Client: The target is a bacterial DUF5655 domain-containing protein: MLRDRPPAVIEVYRAIESFINNLGKVETVARDRYVLFRSRRIFVDLSIMQDAVRLVIHLGRRVDNPAFIKIVADSKQVSHVVKITSLAEVKQFEPLLTEAYTFSLG

The starting minibinder has 93 residues: GEFDTDFNAKVEYDKKKKTLTVTADVDGKTKTIVLENKDIKDITVELADGNEIEVVFSKDIGGDTYLIQVIIHIFAKNSDEILYASITIEKKN

In silico complex, binder last:
């Protein structure tokens, strides 16, 4: 997944991965084109694009943020899609990553 | 440029057969996945246009309910864009 990606995008991915793995007991499911993070349930989906990390955050509620390019809801979870291009943005979303992890345990 | 559709998937669970049937709206393809235990399983189907649908599911049990997550990725043949659909089914034990 990380092959042939710009260093800046890899840095963003690694920051997100590090933050998530420090939240608690998290299983990393790596595939060729994406990575899933699971506690009891999958709560984050990451893809490394040429110029961004595409981050999907599964929450128990809808969060209105103009950065989300897509929101997909069903009866049990709301999936929020955002493209992250900087470490500052990673920091901005850390509270929601924490909320997603907590949601995934209940 | 995003490969973005109003992608919908119908997911049906047959408790007697312990099977999960996923019907993808993009091409009408139907795939059946046998649910056994807590696992992540994936199935890839190549479409006639060269795009691929990958269905990933995860089953877990929480207290008096259990949850089945179905994650569907559409991979465009000629770009690194990925479309997502996610469906969650909760059943009471």
């Amino acid at each position: 997944m990380l092959r042939d990606r710009p260093p800046a995008v890899i840095e963003v991915y690694r920051a997100i991965e590090s933050f998530i793995n420090n939240l608690g007991k998290v299983e990393t499911v790596a595939r060729d084109r994406y990575v899933l993070f699971r506690s009891r349930r999958i709560f984050v989906d990451l893809s490394i694009m040429q110029d961004a990390v595409r981050l999907v955050i599964h929450l128990g509620r809808r969060v209105d943020n103009p950065a989300f390019i897509k929101i997909v809801a069903d009866s049990k979870q709301v999936s929020h899609v955002v493209k992250i291009t900087s470490l500052a943005e990673v920091k901005q979303f850390e509270p929601l990553l924490t909320e997603a992890y907590t949601f995934s345990l209940g | 440029g995003e490969f973005d559709t109003d992608f919908n998937a119908k997911v049906e669970y047959d408790k007697k057969k312990k099977t999960l049937t996923v019907t993808a709206d993009v091409d009408g393809k139907t795939k059946t996945i046998v649910l056994e235990n807590k696992d992540i399983k994936d199935i890839t189907v190549e479409l006639a246009d060269g795009n691929e649908i990958e269905v990933v599911f995860s089953k877990d049990i929480g207290g008096d309910t259990y949850l089945i997550q179905v994650i569907i990725h559409i991979f465009a043949k000629n770009s690194d864009e990925i479309l997502y659909a996610s469906i969650t089914i909760e059943k009471k034990n």

What is the site like?

Consultant: It is mostly strands, with hydrophobic patches around target Y34, I42 and V56, many arginines and lysines, and an acidic D45. The binder meets it mainly through strands 4 to 7. None of these binders has been made or assayed, so every structure and outcome is a prediction.

Client: What does E52Y+H73M+E90W do?

Consultant: Computed binding goes down. The mutations remove salt bridges to target R33 and K76 and the histidine's hydrogen bond to target D45. Those losses may matter, but the variant cannot be placed reliably, so its contacts are unknown.

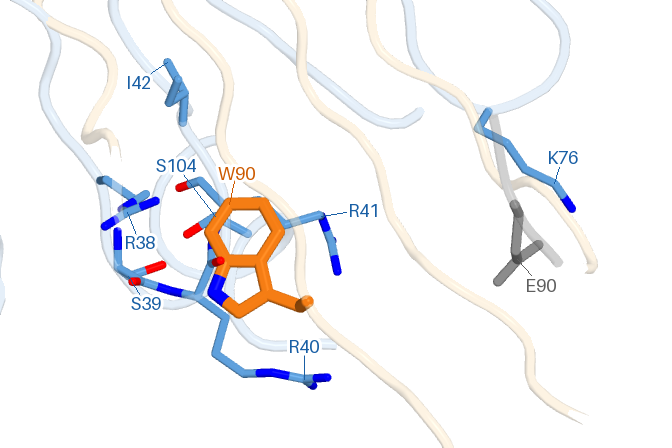
E90W overlaid on the earlier pose, with the old side chain gray, the new one orange, and target R38, S39, R40, R41, I42, K76 and S104 blue. Here and below, any dashes link polar atoms that lie close in one sampled model; the discussion ignores those that don't recur across predictions.

Client: And N8D+H73R+Y84F?

Consultant: It is predicted to be deleterious. Binder N8 has no lasting target contact, while H73 and Y84 both touch target D45. Disturbing that area is a possible cause, though the new pose is too uncertain to tell.

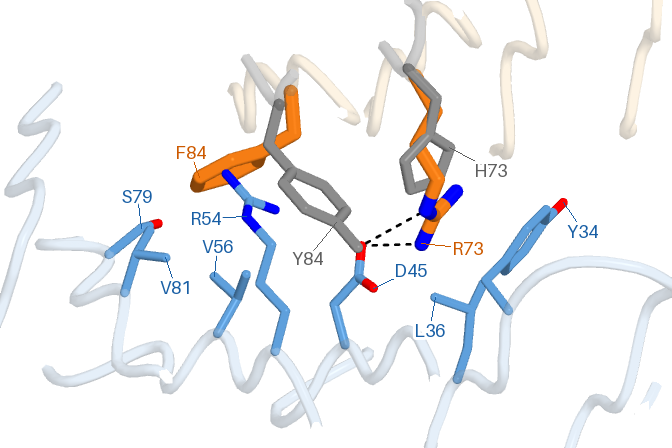
Y84F and H73R with target Y34, L36, D45, R54, V56, S79 and V81.

Client: How about D4V+Q69H?

Consultant: Computed binding falls, so the starting design stays. Valine cannot keep binder D4's salt bridge to target K70, and histidine may not reproduce Q69's hydrogen bonds to target Q77 and the target I42 backbone. Again, no dependable pose emerges.

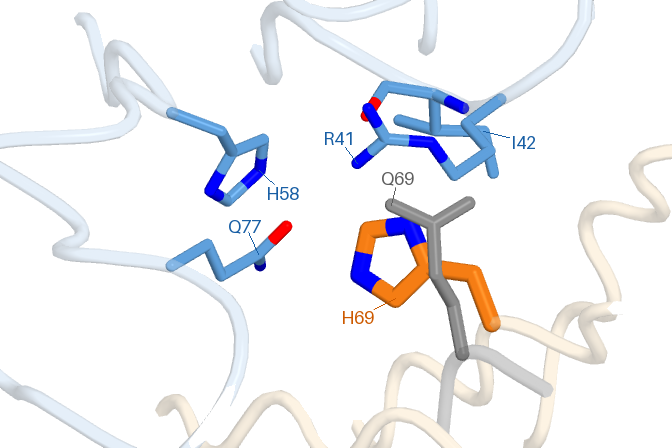
Q69H with target R41, I42, H58 and Q77.

Client: What happens with F3Y+H73M?

Consultant: Computed binding goes up, making this the best design so far. Binder F3 has no stable partner, whereas Y3 lies against target R62, I71, A73 and V78. On strand 6, M73 still touches target Y34 but gives up the hydrogen bond to target D45, which binder Y84 now makes. Either mutation could be responsible.

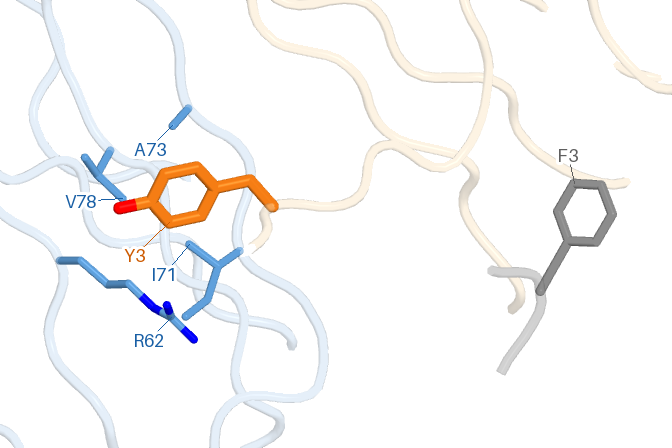
F3Y, with the old binder overlaid on the new pose, beside target R62, I71, A73 and V78.

Client: From there, what about Y3F+Y84F?

Consultant: The pair is predicted to be deleterious. Both rings lose their hydroxyl. F3 keeps only target A73, and F84 trades the hydrogen bond to target D45 for packing against target H58, V72 and S79. That extra packing apparently does not cover the losses.

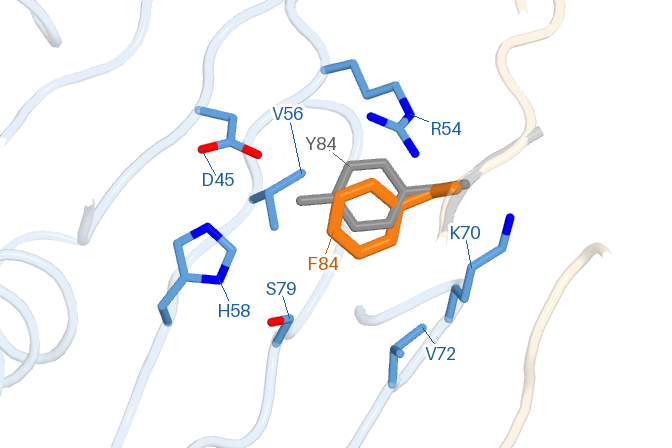
Y84F with target D45, R54, V56, H58, K70, V72 and S79.

Client: What does S58N do?

Consultant: It is predicted to be beneficial and is carried forward. On strand 5, asparagine preserves serine's hydrogen bond to target R38 and its contact with target I42, and adds a hydrogen bond to the target R40 backbone. Its longer reach probably helps. Binder E2 and D4 also gain contacts.

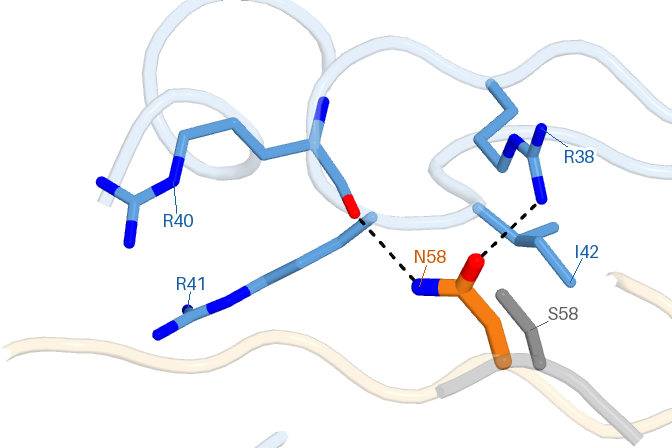
S58N with target R38, R40, R41 and I42.

Client: And D6V+E52R+Y84H?

Consultant: Computed binding drops sharply. D6V loses a salt bridge to target K70, and E52R loses one to target R33. H84 still hydrogen-bonds to target D45 but no longer reaches target H58. This variant cannot divide the cost among them.

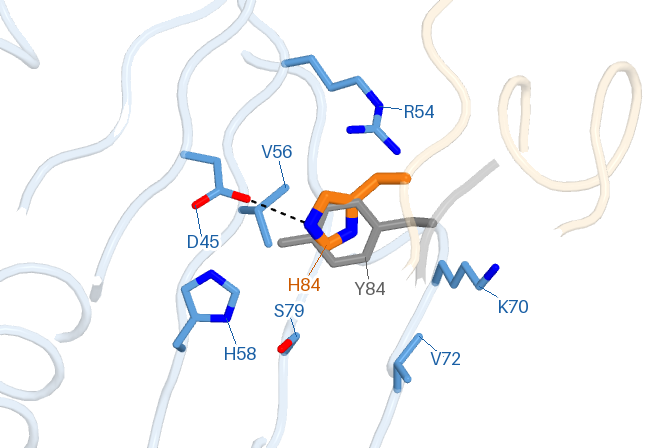
Y84H with target D45, R54, V56, H58, K70, V72 and S79.

Client: What about Y84F alone?

Consultant: It is predicted to be strongly deleterious. This strand 7 tyrosine hydrogen-bonds to target D45 and H58, while phenylalanine only rests against target V56, V72 and S79. Binder E2 and Y3 lose contacts too. With just the hydroxyl removed, the likely lesson is that this partly polar spot needs a hydrogen-bonding tip on the ring.

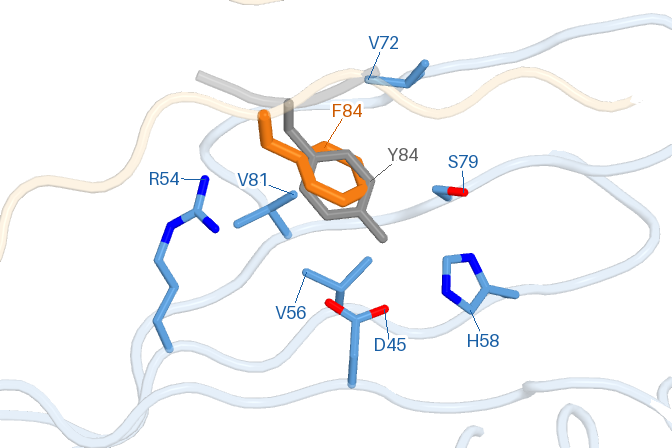
Y84F with target D45, R54, V56, H58, V72, S79 and V81.

Client: How does Y3V+E54L+T88Y fare?

Consultant: Computed binding goes down. V3 touches target D74 in place of R62, I71 and A73, and its neighbours lose backbone hydrogen bonds. L54 stays against target Y34, and Y88 gains a hydrogen bond to target R41. The losses near the binder's N-terminus may outweigh that gain.

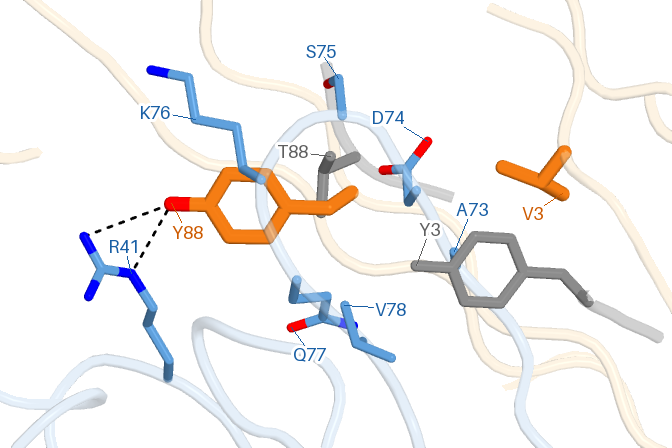
T88Y and Y3V with target R41, A73, D74, S75, K76, Q77 and V78.

Client: And E2D+D60N+I82V?

Consultant: The combination is predicted to be deleterious. D2 only grazes target R62, losing a backbone hydrogen bond, and uncharged N60 forfeits the salt bridge to target R40. V82 still touches target R54 but lacks the backbone hydrogen bonds to it and to target K70. Each conservative swap thus removes a polar link, and any could contribute.

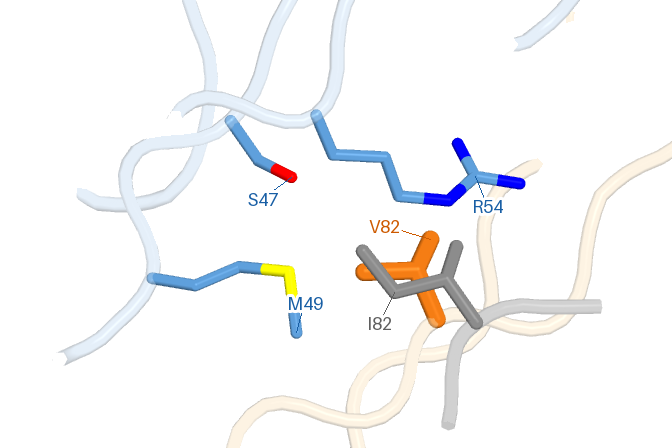
I82V with target S47, M49 and R54.

Client: What does A85N do?

Consultant: Computed binding falls steeply. A85, on strand 7, makes no persistent target contact, and N85 merely brushes target V72. However, the binder shifts, and its E2 and Y3 lose their hold on target R62, so the effect may be indirect.

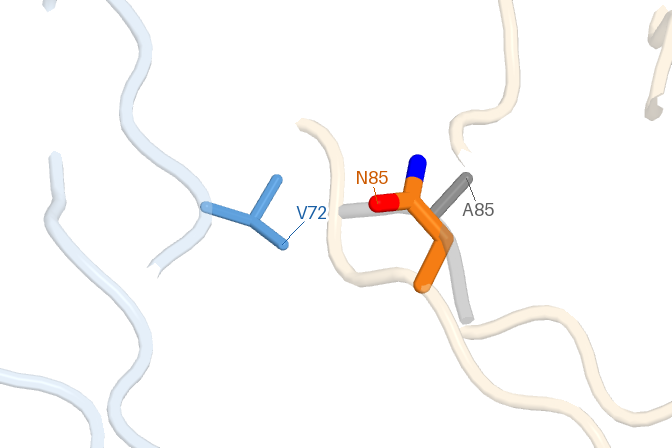
A85N with target V72.

Client: What about A24V+D27N+D42I?

Consultant: Computed binding rises, and all three are kept. Binder positions 24 and 27 have no steady target contact before or after. On strand 4, D42I gives up a salt bridge to target R31 and a hydrogen bond to target Y34 but still leans on R31. Binder E54 takes over both polar links, which may make the swap affordable. No single mutation can be credited.

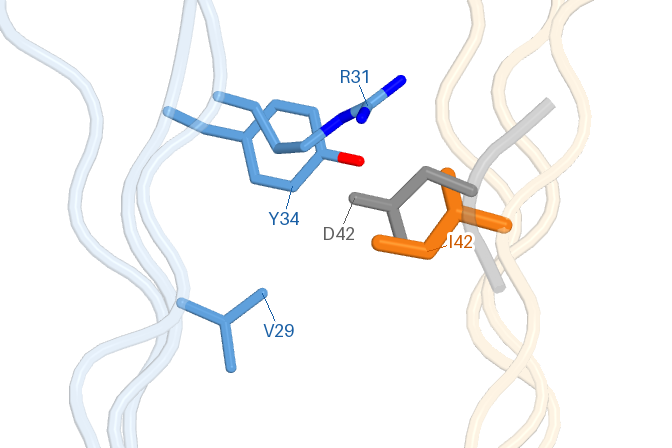
D42I with target V29, R31 and Y34.

Client: And E2D by itself?

Consultant: It is predicted to be deleterious. Binder E2 now both packs and forms a salt bridge with target R62. Aspartate keeps only the salt bridge, suggesting that glutamate's extra length is useful.

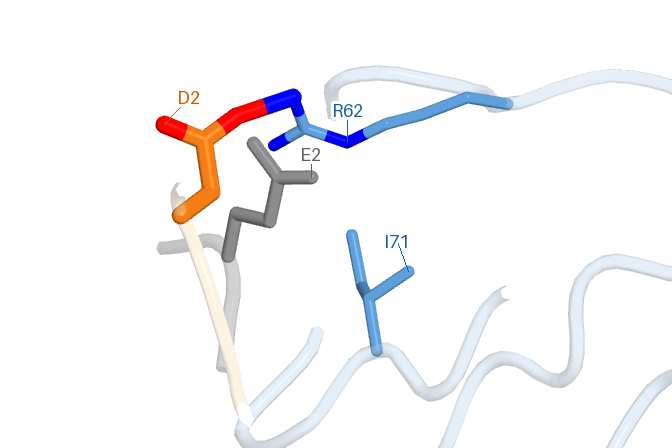
E2D with target R62 and I71.

Client: How about G1D+E2Y+T65V?

Consultant: Computed binding declines. Y2 lies against target R62 without the salt bridge, D1 loses glycine's faint touch on target I71, and binder position 65 has no regular partner either way. Together with E2D, this suggests position 2 benefits from both charge and reach.

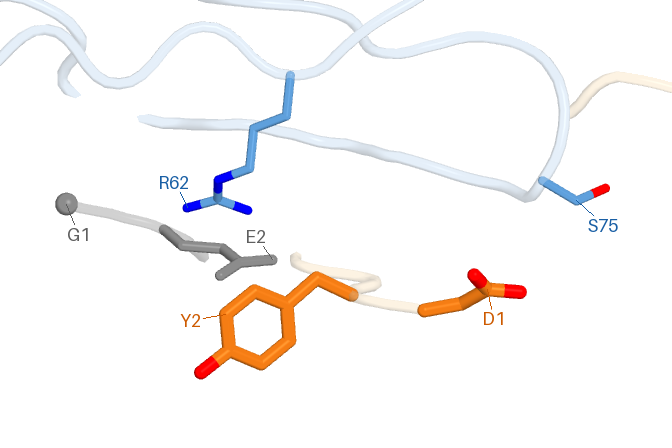
E2Y and G1D, with the old binder overlaid on the new pose, beside target R62 and S75.

Client: What happens with F57Q+I74V+A85N?

Consultant: It is predicted to be beneficial and becomes the best design so far. Binder positions 57 and 74 make no lasting target contact before or after, and N85 only skims target V72. Binder E81 gains a salt bridge to target K83, but so does the previous variant, so the contacts do not explain the result. The effect of A85N, costly alone, seems to depend on the surrounding sequence.

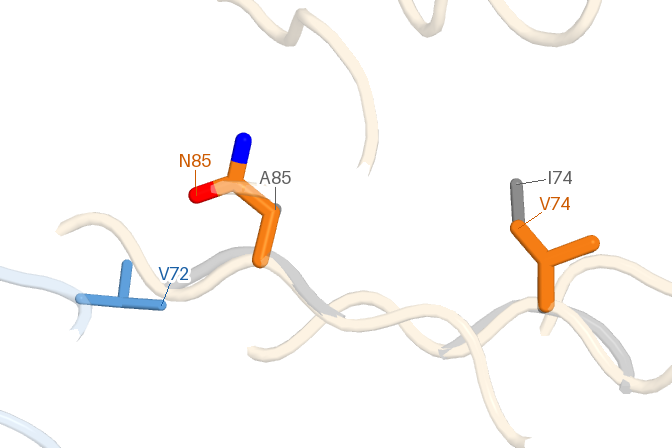
A85N and I74V with target V72.

Client: And E52R alone?

Consultant: It is predicted to be roughly neutral, and E52 stays. Arginine exchanges the salt bridge to target R33 for one to target D32, while sitting near R33's like charge. Binder T44 and S79 gain hydrogen bonds, so gains and losses plausibly cancel.

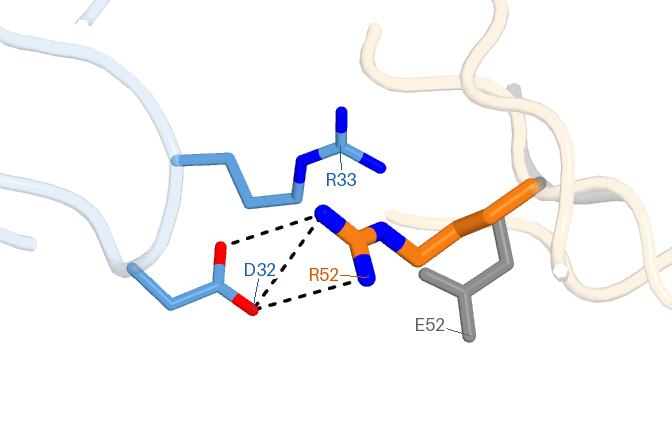
E52R with target D32 and R33.

Client: Which design is best overall?

Consultant: The one carrying F3Y+A24V+D27N+D42I+F57Q+S58N+H73M+I74V+A85N. Its computed binding is far better than the start's, and its interface is modelled with confidence: GEYDTDFNAKVEYDKKKKTLTVTVDVNGKTKTIVLENKDIKIITVELADGNEIEVVQNKDIGGDTYLIQVIIMVFAKNSDEILYNSITIEKKN

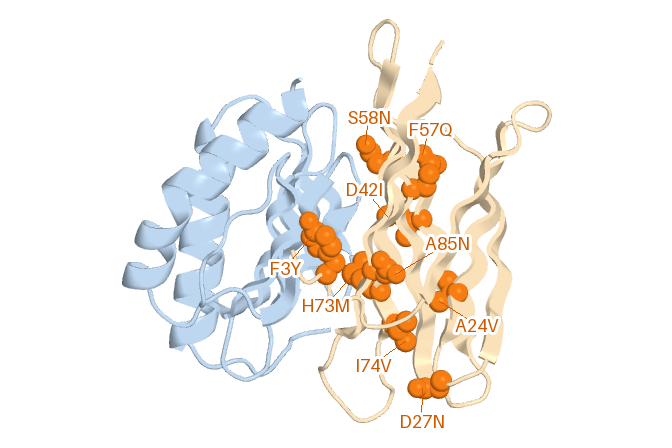
The final complex, with the target pale blue, the binder pale orange, and side chains that differ from the start as orange spheres.

Client: So what does this target want from a binder?

Consultant: The predictions favor a hydrophobic centre with well-placed hydrogen bonds and an acidic rim. The clearest preferences are tyrosine at binder position 84, bonding to target D45, and asparagine at 58, reaching target R38 and the R40 backbone.

In the final model, binder V56, M73 and F75 cover target Y34, while binder Q69 and I71 meet target I42. Binder S86 and T88 hydrogen-bond to target Q77 and D74, respectively. Binder D6, D39, E54, D60, E81 and E90 pair with the target's arginines and lysines, though none of these is probed alone. Binder E2 and Y3 also appear in the favored designs, although neither holds a steady contact in the final model.

The predictions argue against removing the hydroxyl at 84, shortening E2, introducing A85N alone, or combining losses of polar contacts that no neighbour replaces. Charge reversal looks tolerable at 52, where the target offers an alternative partner.